The target was a carboxymuconolactone decarboxylase-like domain-containing protein from Staphylococcus.

Target sequence: MKNLINNFPEIANTFFSMTNNIQKCSAYSEKQNELILIGIFASHGYERGLKTHVIRALNLGADKDEIYSSIVLGLPVVGIVNINSSLDIAKEIITENEKL

Starting nanobody, numbered sequentially along its chain: DVQLVESGGGLVQPGGSLRLSCAASGRPISLTDNGWFRQAPGKAREFVVAISWDGDTFDAVSLEGRFTISRDNAKNTVYLQINSLRPEDTAVYYCASLLKPNAAALGLPEYYDYWGQGTLVTVSS

Folding the sequences together gives this model.
């Protein structure tokens, strides 16, 4: 994202506006949107995006059971590799959040 | 609730250097985006520099790299190093925290959730 912001600021701003409008138009709460996105990023194995959305979900009041459920729901579709890795990543962030 | 407390402001001569600190409580800074802004008398609050939760830094191009953000996650503290100080750098400096990480929002003060009280930096001749 940093390279896109620095080198193509208008494209980055357009992408941010699109993402924000999708959130505003969603029938789901902000927390529910983040939980859905966690499942999508976990199923694709996108580690950095997964971490970002786990942090966002936690700050919106999601508990660990909600976050783990979002990841595990993808298991029958995408298989164990990405799901297992994503559970490990989420556990790391949740553990860091619990220290305070 | 996040609390942010700036310190390290003061009177400095042109060409000098200063390091500001922002002690955070309530959330680990490793899980937030953090920024520094400044406001000179009679002017709008201006973006200076930010650090994302994963350590990437973003700075205002107009400031010519004289401002460096860093952090110490163990102390839960964000720093601003100001070098080659000029009279136009005289301002109240604020740290701010963005709880919902978003790299596209780092330069936009309206997206930040928590703000410190500010610390005054005065550059005199």
């Amino acid at each position: 994202m940093k390279n896109l912001i620095n080198n193509f600021p208008e494209i980055a701003n357009t992408f941010f506006s699109m993402t924000n409008n999708i959130q505003k138009c969603s029938a789901y709460s902000e927390k529910q949107n983040e939980l859905i996105l966690i499942g999508i990023f976990a199923s694709h194995g996108y580690e950095r995006g997964l971490k970002t959305h786990v942090i966002r979900a936690l700050n919106l009041g999601a508990d660990k059971d909600e976050i783990y459920s979002s990841i595990v729901l993808g298991l029958p579709v995408v298989g164990i590799v990405n799901i297992n890795s994503s559970l490990d990543i989420a556990k790391e962030i949740i553990t860091e959040n619990e220290k305070l | 609730d996040v609390q942010l407390v700036e310190s390290g402001g003061g009177l400095v001569q042109p060409g000098g250097s200063l390091r500001l600190s922002c002690a955070a409580s309530g959330r680990p800074i490793s899980l937030t985006d953090n920024g520094w802004f400044r406001q000179a008398p009679g002017k709008a609050r201006e973006f200076v520099v930010a650090i994302s939760w994963d350590g990437d830094t973003f700075d205002a191009v107009s400031l010519e790299g004289r401002f460096t953000i860093s952090r110490d996650n163990a102390k839960n503290t964000v720093y601003l190093q100001i070098n080659s100080l000029r009279p136009e750098d005289t301002a109240v400096y604020y740290c701010a925290s963005l709880l919902k990480p978003n790299a596209a929002a780092l330069g936009l003060p309206e997206y930040y959730d928590y703000w410190g009280q500010g610390t005054l930096v005065t550059v005199s001749s």

All structures and binding outcomes described here were computed, not measured.

It seemed from the predictions that the Arg27Tyr/Pro28Gln/Pro101Ala mutant bound far less strongly than the running best, then the starting nanobody. In CDR1, Arg27 had hydrogen-bonded to target Asn59 and Asn97, and Pro28 had rested on target Leu100. In CDR3, Pro101 had met target Ile55 and Arg56. The mutant could not be placed reliably on the target, and no single change could be blamed.

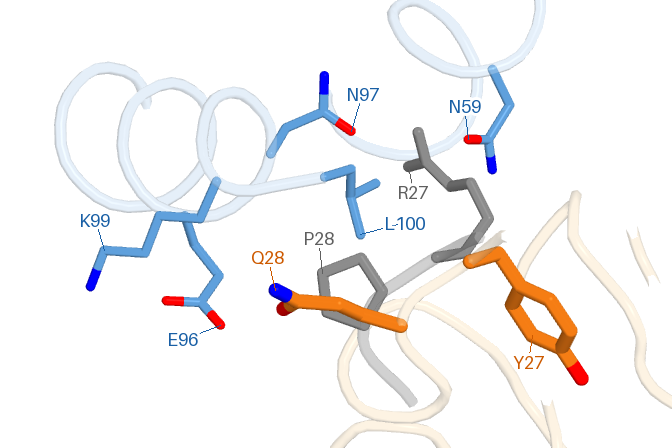
Arg27Tyr and Pro28Gln are shown near target Asn59, Asn97 and Leu100, with old side chains gray, new ones orange and target residues blue. Only one of the repeated predictions is pictured each time, with dashes for its possible hydrogen bonds; the text follows the consensus of the predictions, so the two can differ.

Mutant Asp56Glu behaved in the model as a binder equivalent to the running best. Both acidic side chains lay against target Lys2, so the extra methylene in this CDR2 residue apparently added little.

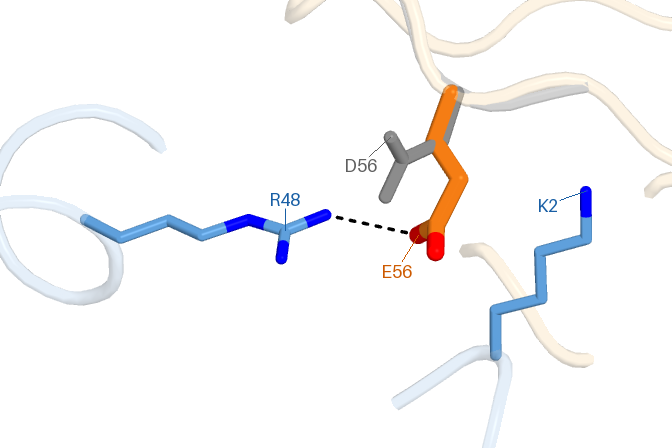
Asp56Glu is shown with target Lys2 and Arg48.

Introduced into the running best, Ser52Gly produced no net change in predicted binding. Neither serine nor glycine at this CDR2 position made lasting contact with the target.

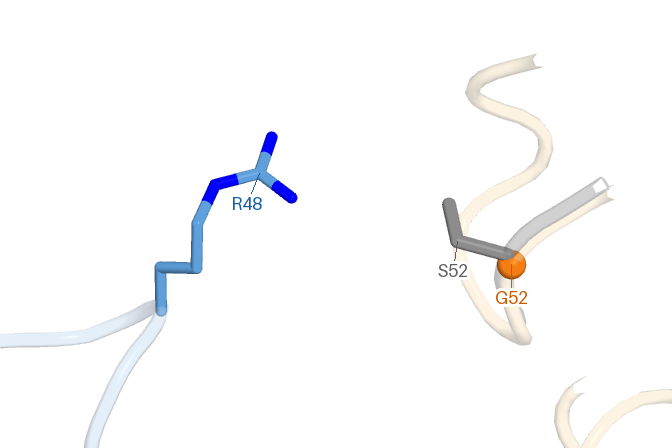
Ser52Gly is shown with target Arg48.

With Gly26Thr, predicted binding held steady. The CDR1 glycine had made no stable contact, and threonine only grazed target Leu100. Neighboring Arg27 lost its hydrogen bond to target Asn97 at no evident cost.

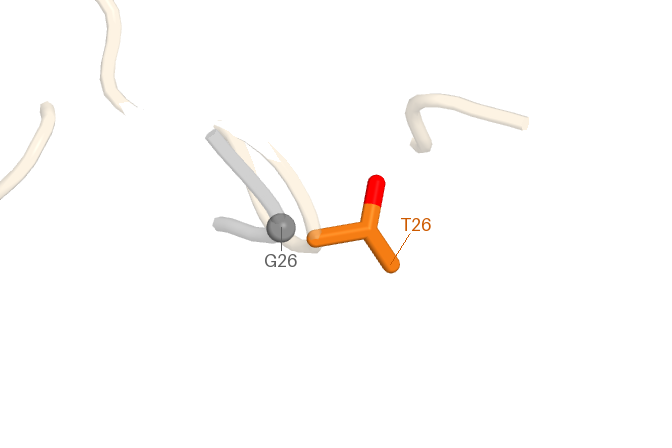
Gly26Thr is shown with no target residue close enough to be drawn.

The computed binding call for Lys100Phe was a loss. This CDR3 lysine had formed a salt bridge with target Glu30 and a backbone hydrogen bond to Arg56, while lying against Arg56 and Leu60. Phenylalanine kept the packing and reached target Glu34, but lost both polar links, and binder Leu99 stopped packing against target Asn59. An uncharged ring probably suited these acidic surroundings poorly.

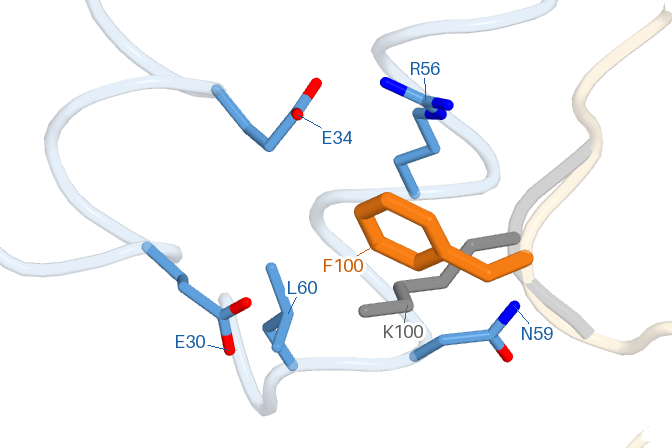
Lys100Phe is shown with target Glu30, Glu34, Arg56 and Leu60.

The Ala104Phe mutant seemed, in the model, to bind more strongly than the running best. In CDR3, alanine had reached only target Phe16, whereas phenylalanine nestled among Met1, Ile5, Ala12, Phe15 and Phe16. Burial of the ring in this hydrophobic patch probably explained the gain. Binder Leu108 also settled against Phe16 as Asn102 drew back, and binder Trp53 and Tyr111 gained hydrogen bonds to target Thr52 and Asn20, respectively. This mutant became the running best.

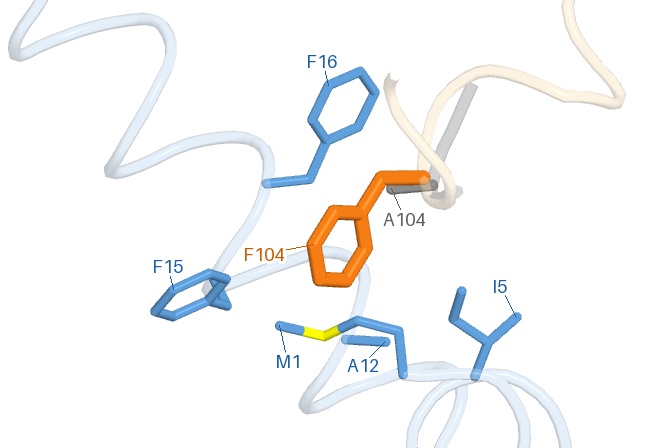
Ala104Phe is shown with target Met1, Ile5, Ala12, Phe15 and Phe16.

Mutant Asn102Asp was predicted to behave much like the running best. The CDR3 asparagine had only brushed target Phe16 and Arg56, while aspartate leaned on the former and made a salt bridge with the latter. Binder Asp56 also paired with target Lys2, but binder Lys100 lost its backbone hydrogen bond to Arg56. Salt bridges must repay the cost of stripping water from charges, which may explain the lack of gain.

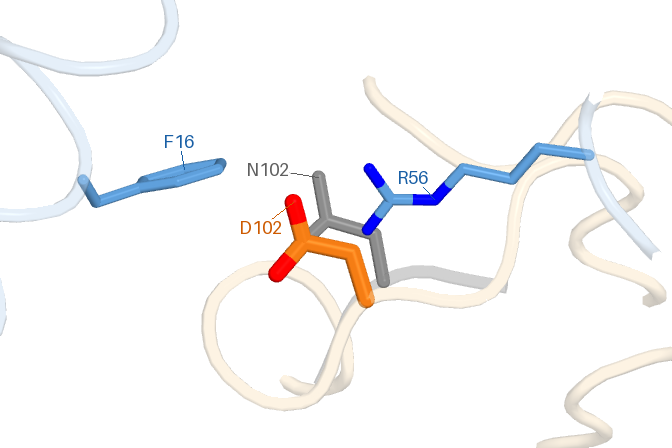
Asn102Asp is shown with target Phe16 and Arg56.

Introduced together, Pro101Val/Asn102Asp/Tyr111Lys produced a loss in predicted binding. Valine preserved proline's contacts with target Ile55 and Arg56, and Asp102 made only glancing contact. Lys111 gave up tyrosine's packing on target Phe16 and its hydrogen bond to Asn20, while binder Trp53, Lys100 and Leu108 also lost contacts. Removing the CDR3 tyrosine was a plausible cause, though it was not tested alone.

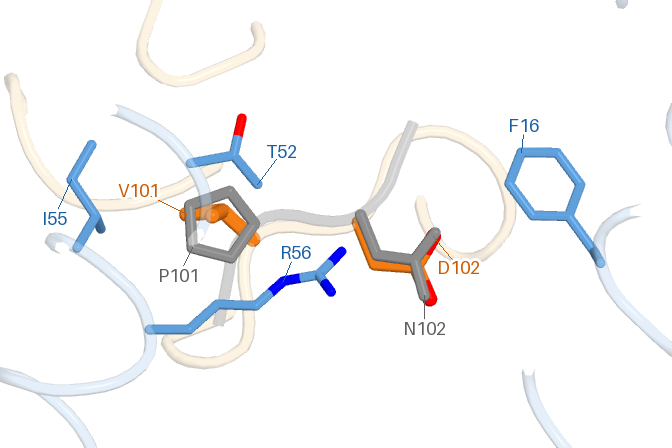
Pro101Val and Asn102Asp are shown with target Phe16, Thr52, Ile55 and Arg56.

With Asp56Lys/Pro101Lys/Ala103Ser, predicted binding weakened sharply. Asp56 had held no stable contact in the running best, but Pro101 had lain against target Ile55 and Ala103 against target Met1. No dependable pose emerged. A lysine beside target Ile55 and the positive Arg56 might have been unfavorable, but the changes could not be separated.

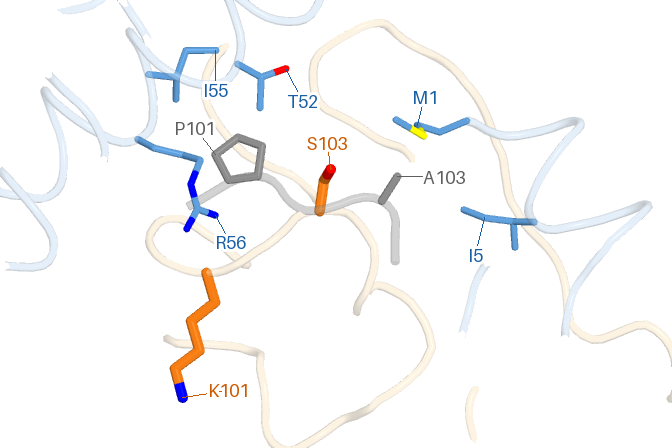
Pro101Lys and Ala103Ser are shown laid onto the earlier design's pose, near target Met1, Ile5, Ile55 and Arg56.

The computed binding call for Gly107Arg was no change. Arginine reached from CDR3 to hydrogen-bond with target Asn6, where glycine had made no lasting contact. That bond alone was evidently too little to matter.

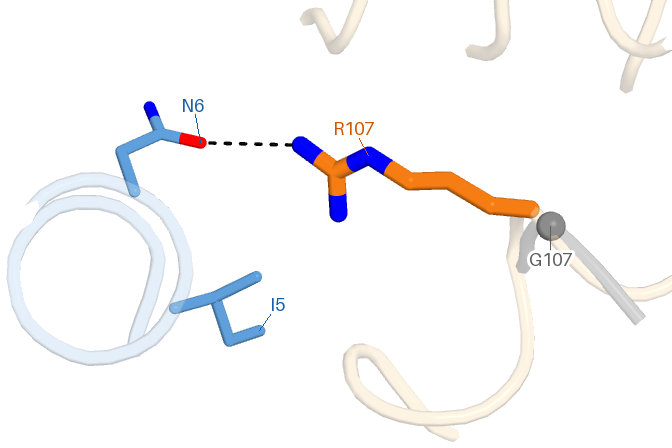
Gly107Arg is shown with target Ile5 and Asn6.

The predictions suggested that Pro101Val/Gly107Arg/Leu108Gln bound more strongly than the running best. Valine again kept proline's contacts, Arg107 again bonded to target Asn6, and Gln108 only skimmed the target Phe16 that leucine had packed against. Binder Phe104 now also reached target Leu4, Ala105 met Phe16, and Leu31 gained a backbone hydrogen bond to Asn59. Against this, Leu31 left target Ile93, and binder Trp53 and Lys100 lost hydrogen bonds. CDR3 may have seated better on the hydrophobic patch, but no one change could take the credit. All three were carried forward, with Phe104, in the new running best.

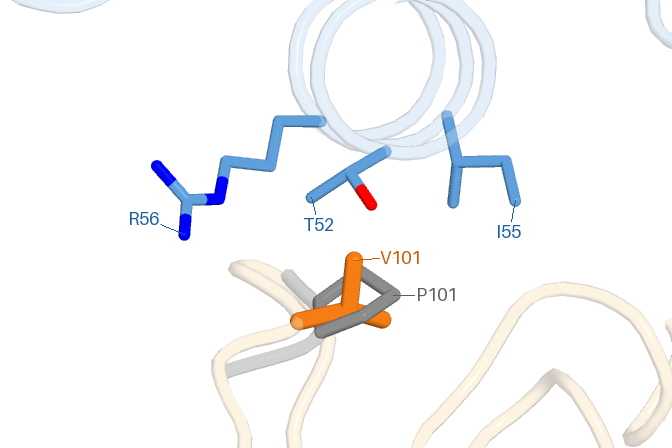
Pro101Val is shown with target Thr52, Ile55 and Arg56.

Mutant Ile29Val/Asn102Asp/Tyr111Lys behaved in the model as a severely compromised binder. Position 29 in CDR1 had no stable contact before or after, and Asp102 moved against target Phe16. Lys111 again lost tyrosine's hold on target Phe16 and Asn20. Despite some new contacts elsewhere, the salt bridge from binder Lys100 to target Glu30 disappeared, as did the packing of Phe104 on Leu4 and Ala105 on Phe16. Suspicion again fell on Lys111, although Asp102 had accompanied it both times.

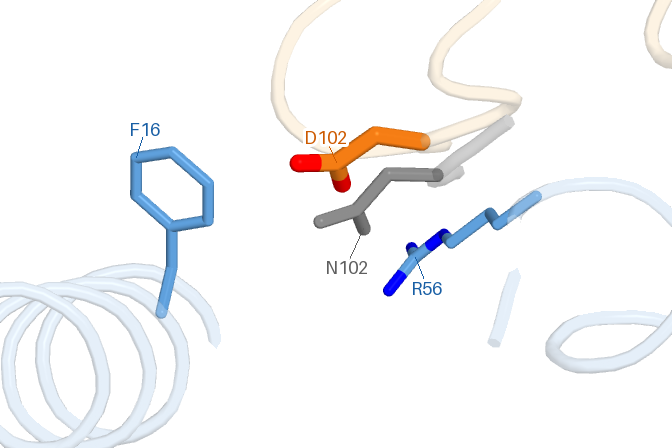
Asn102Asp is shown with target Phe16 and Arg56.

Introduced into the running best, Trp53Tyr/Leu99Tyr/Tyr111Glu produced no net change in predicted binding. In CDR2, Tyr53 kept tryptophan's packing against target Lys51 and Ile55, and added hydrogen bonds to Thr52 and the backbone of Arg48. In CDR3, Tyr99 stayed against target Asn59 but lost the backbone hydrogen bond, and binder Arg27 and Leu31 also lost bonds to that residue. Glu111 lost the bond to target Asn20 yet, unlike lysine, remained on Phe16. Gains and losses may have cancelled, and tyrosine at 111 was evidently not indispensable in this combination.

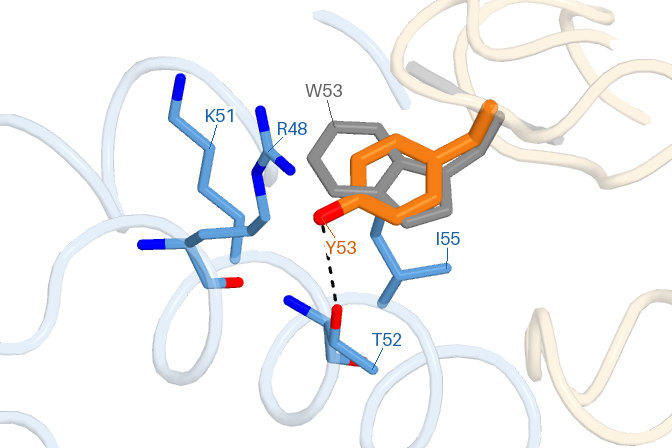
Trp53Tyr is shown with target Arg48, Lys51, Thr52 and Ile55.

With Phe104Glu, predicted binding weakened. Of the patch that the ring had covered, glutamate reached only target Ile5 and Phe16, and binder Arg107 lost its bond to target Asn6. New contacts from binder Lys100 and Asn102 did not compensate. A carboxylate was probably a poor match for so nonpolar a surface.

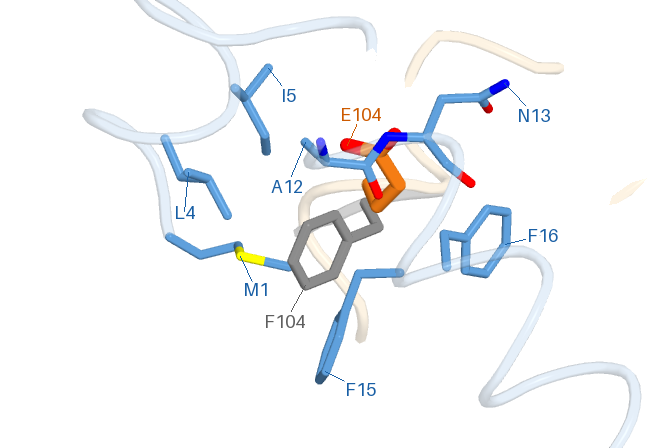
Phe104Glu is shown with target Met1, Leu4, Ile5, Ala12, Phe15 and Phe16.

The computed binding call for Phe104Gly was a loss. Glycine scarcely reached target Ile5 and Phe16, and the bond from binder Arg107 to target Asn6 again disappeared. Since no charge had been introduced, losing the ring's nonpolar bulk appeared sufficient to do harm.

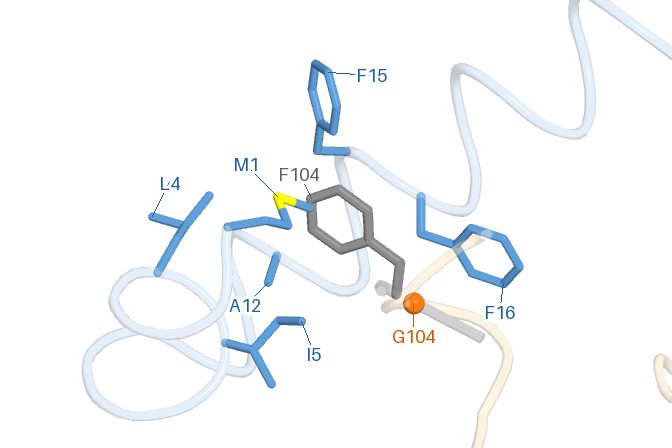
Phe104Gly is shown with target Met1, Leu4, Ile5, Ala12, Phe15 and Phe16.

It seemed from the model that Ala103Thr bound about as strongly as the running best. Threonine pressed against target Met1 and Ile5, which the CDR3 alanine had only brushed. Binder Trp53, Lys100 and Asn102 gained contacts, while Asp56 left target Lys2. The position apparently had room for a small branched side chain without rewarding it.

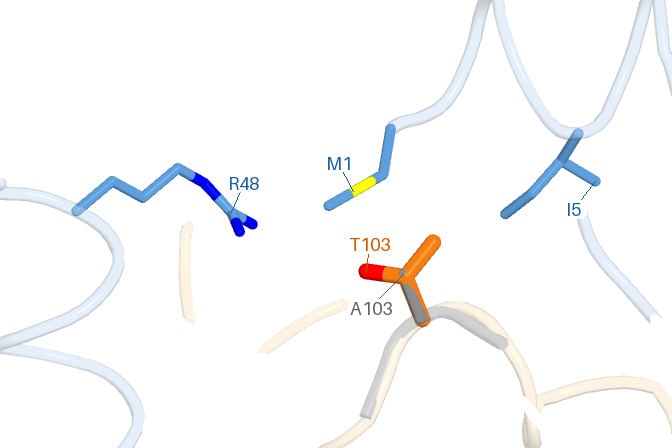
Ala103Thr is shown with target Met1, Ile5 and Arg48.

Mutant Pro28Ile behaved as a binder equivalent to the running best in the predictions. Isoleucine extended proline's contact with target Leu100 to Asn97 and Lys99, and binder Phe58 reached target Ile5. Extra packing at the target's C-terminal end, perhaps a mobile region, seemed to be worth little.

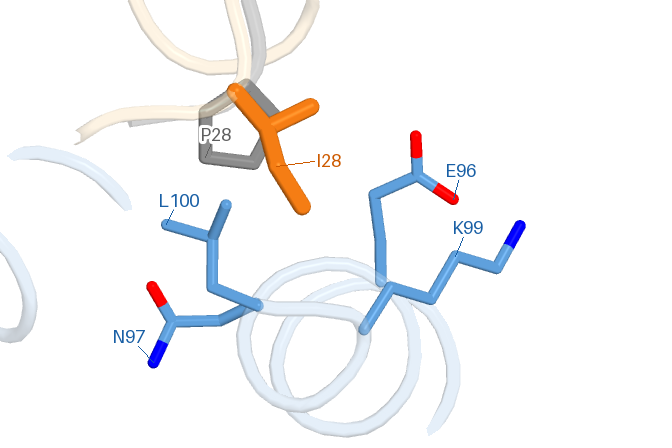
Pro28Ile is shown with target Asn97, Lys99 and Leu100.

Introduced into the running best, Ala103Gly produced a loss in predicted binding. Glycine traded alanine's light contact with target Met1 and Ile5 for a slight touch on Arg48. Binder Lys100 gained a hydrogen bond to target Gln23 but lost its salt bridge to Glu30, while Phe104 left target Leu4 and Asp56 left Lys2. Because threonine had been tolerated, glycine's flexibility may have unsettled the loop.

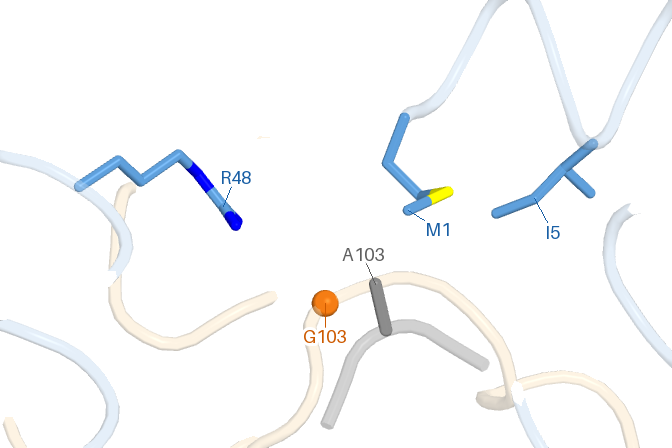
Ala103Gly is shown with target Met1, Ile5 and Arg48.

With Val101Leu/Ala103Tyr/Phe104Pro, predicted binding weakened greatly. Leu101 kept valine's contacts and added packing on target Thr52 and Arg56, while Tyr103 lay against target Met1, Ile5 and Arg48, hydrogen-bonding to the arginine. Pro104, however, retained only target Phe16, and binder Ala105 and Arg107 lost their contacts. Given the single changes at 104, removal of the ring probably contributed, though the other changes might have done so too.

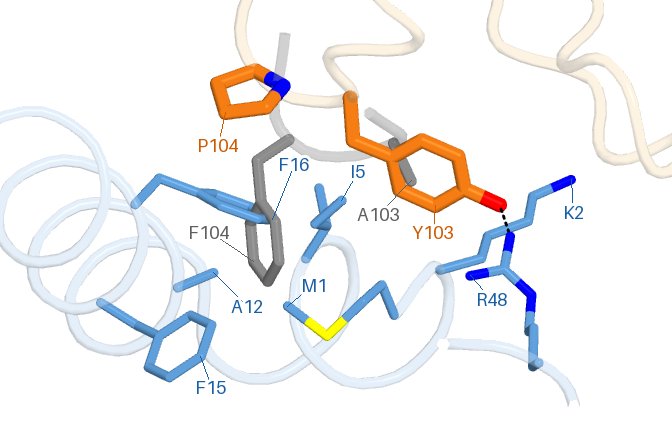
Phe104Pro and Ala103Tyr are shown with target Met1, Ile5, Phe15, Phe16 and Arg48.

The best design overall carried Pro101Val/Ala104Phe/Gly107Arg/Leu108Gln. It was predicted to bind far better than the starting nanobody, with moderate confidence in the modelled interface.

Final sequence: DVQLVESGGGLVQPGGSLRLSCAASGRPISLTDNGWFRQAPGKAREFVVAISWDGDTFDAVSLEGRFTISRDNAKNTVYLQINSLRPEDTAVYYCASLLKVNAFALRQPEYYDYWGQGTLVTVSS

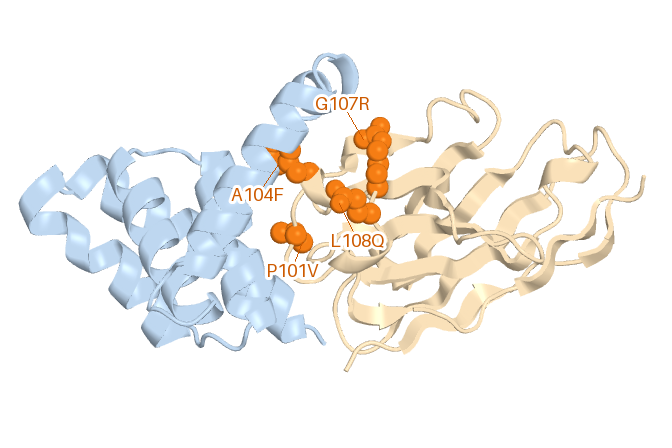
The final complex is shown with the target pale blue, the binder pale orange and the side chains that differed from the start as orange spheres.

Most clearly, the predictions favored a large hydrophobic side chain at binder position 104, where phenylalanine covered target Met1, Leu4, Ile5, Ala12, Phe15 and Phe16 and outperformed alanine, glycine and glutamate. They also favored lysine over phenylalanine at 100, facing target Glu30, and alanine or threonine over glycine at 103. Proline or valine fitted at 101, against target Ile55. Tyrosine at 111 met target Phe16 and Asn20, while Arg107 and Gln108 were favored only as part of a combination with Val101.

The rest of the modelled interface was less thoroughly tested. It joined binder Arg27, Leu31 and Leu99 to target Asn59, Ser30 to Glu96, an aromatic residue at 53 to Lys51 and Ile55, and Asp54 to Arg48. Added contacts from binder positions 26, 28 and 102 brought no predicted gain. The predictions argued against emptying the hydrophobic patch, losing the positive charge at 100 or placing glycine at 103 and, less certainly because these changes never came alone, against lysine at 101 or 111.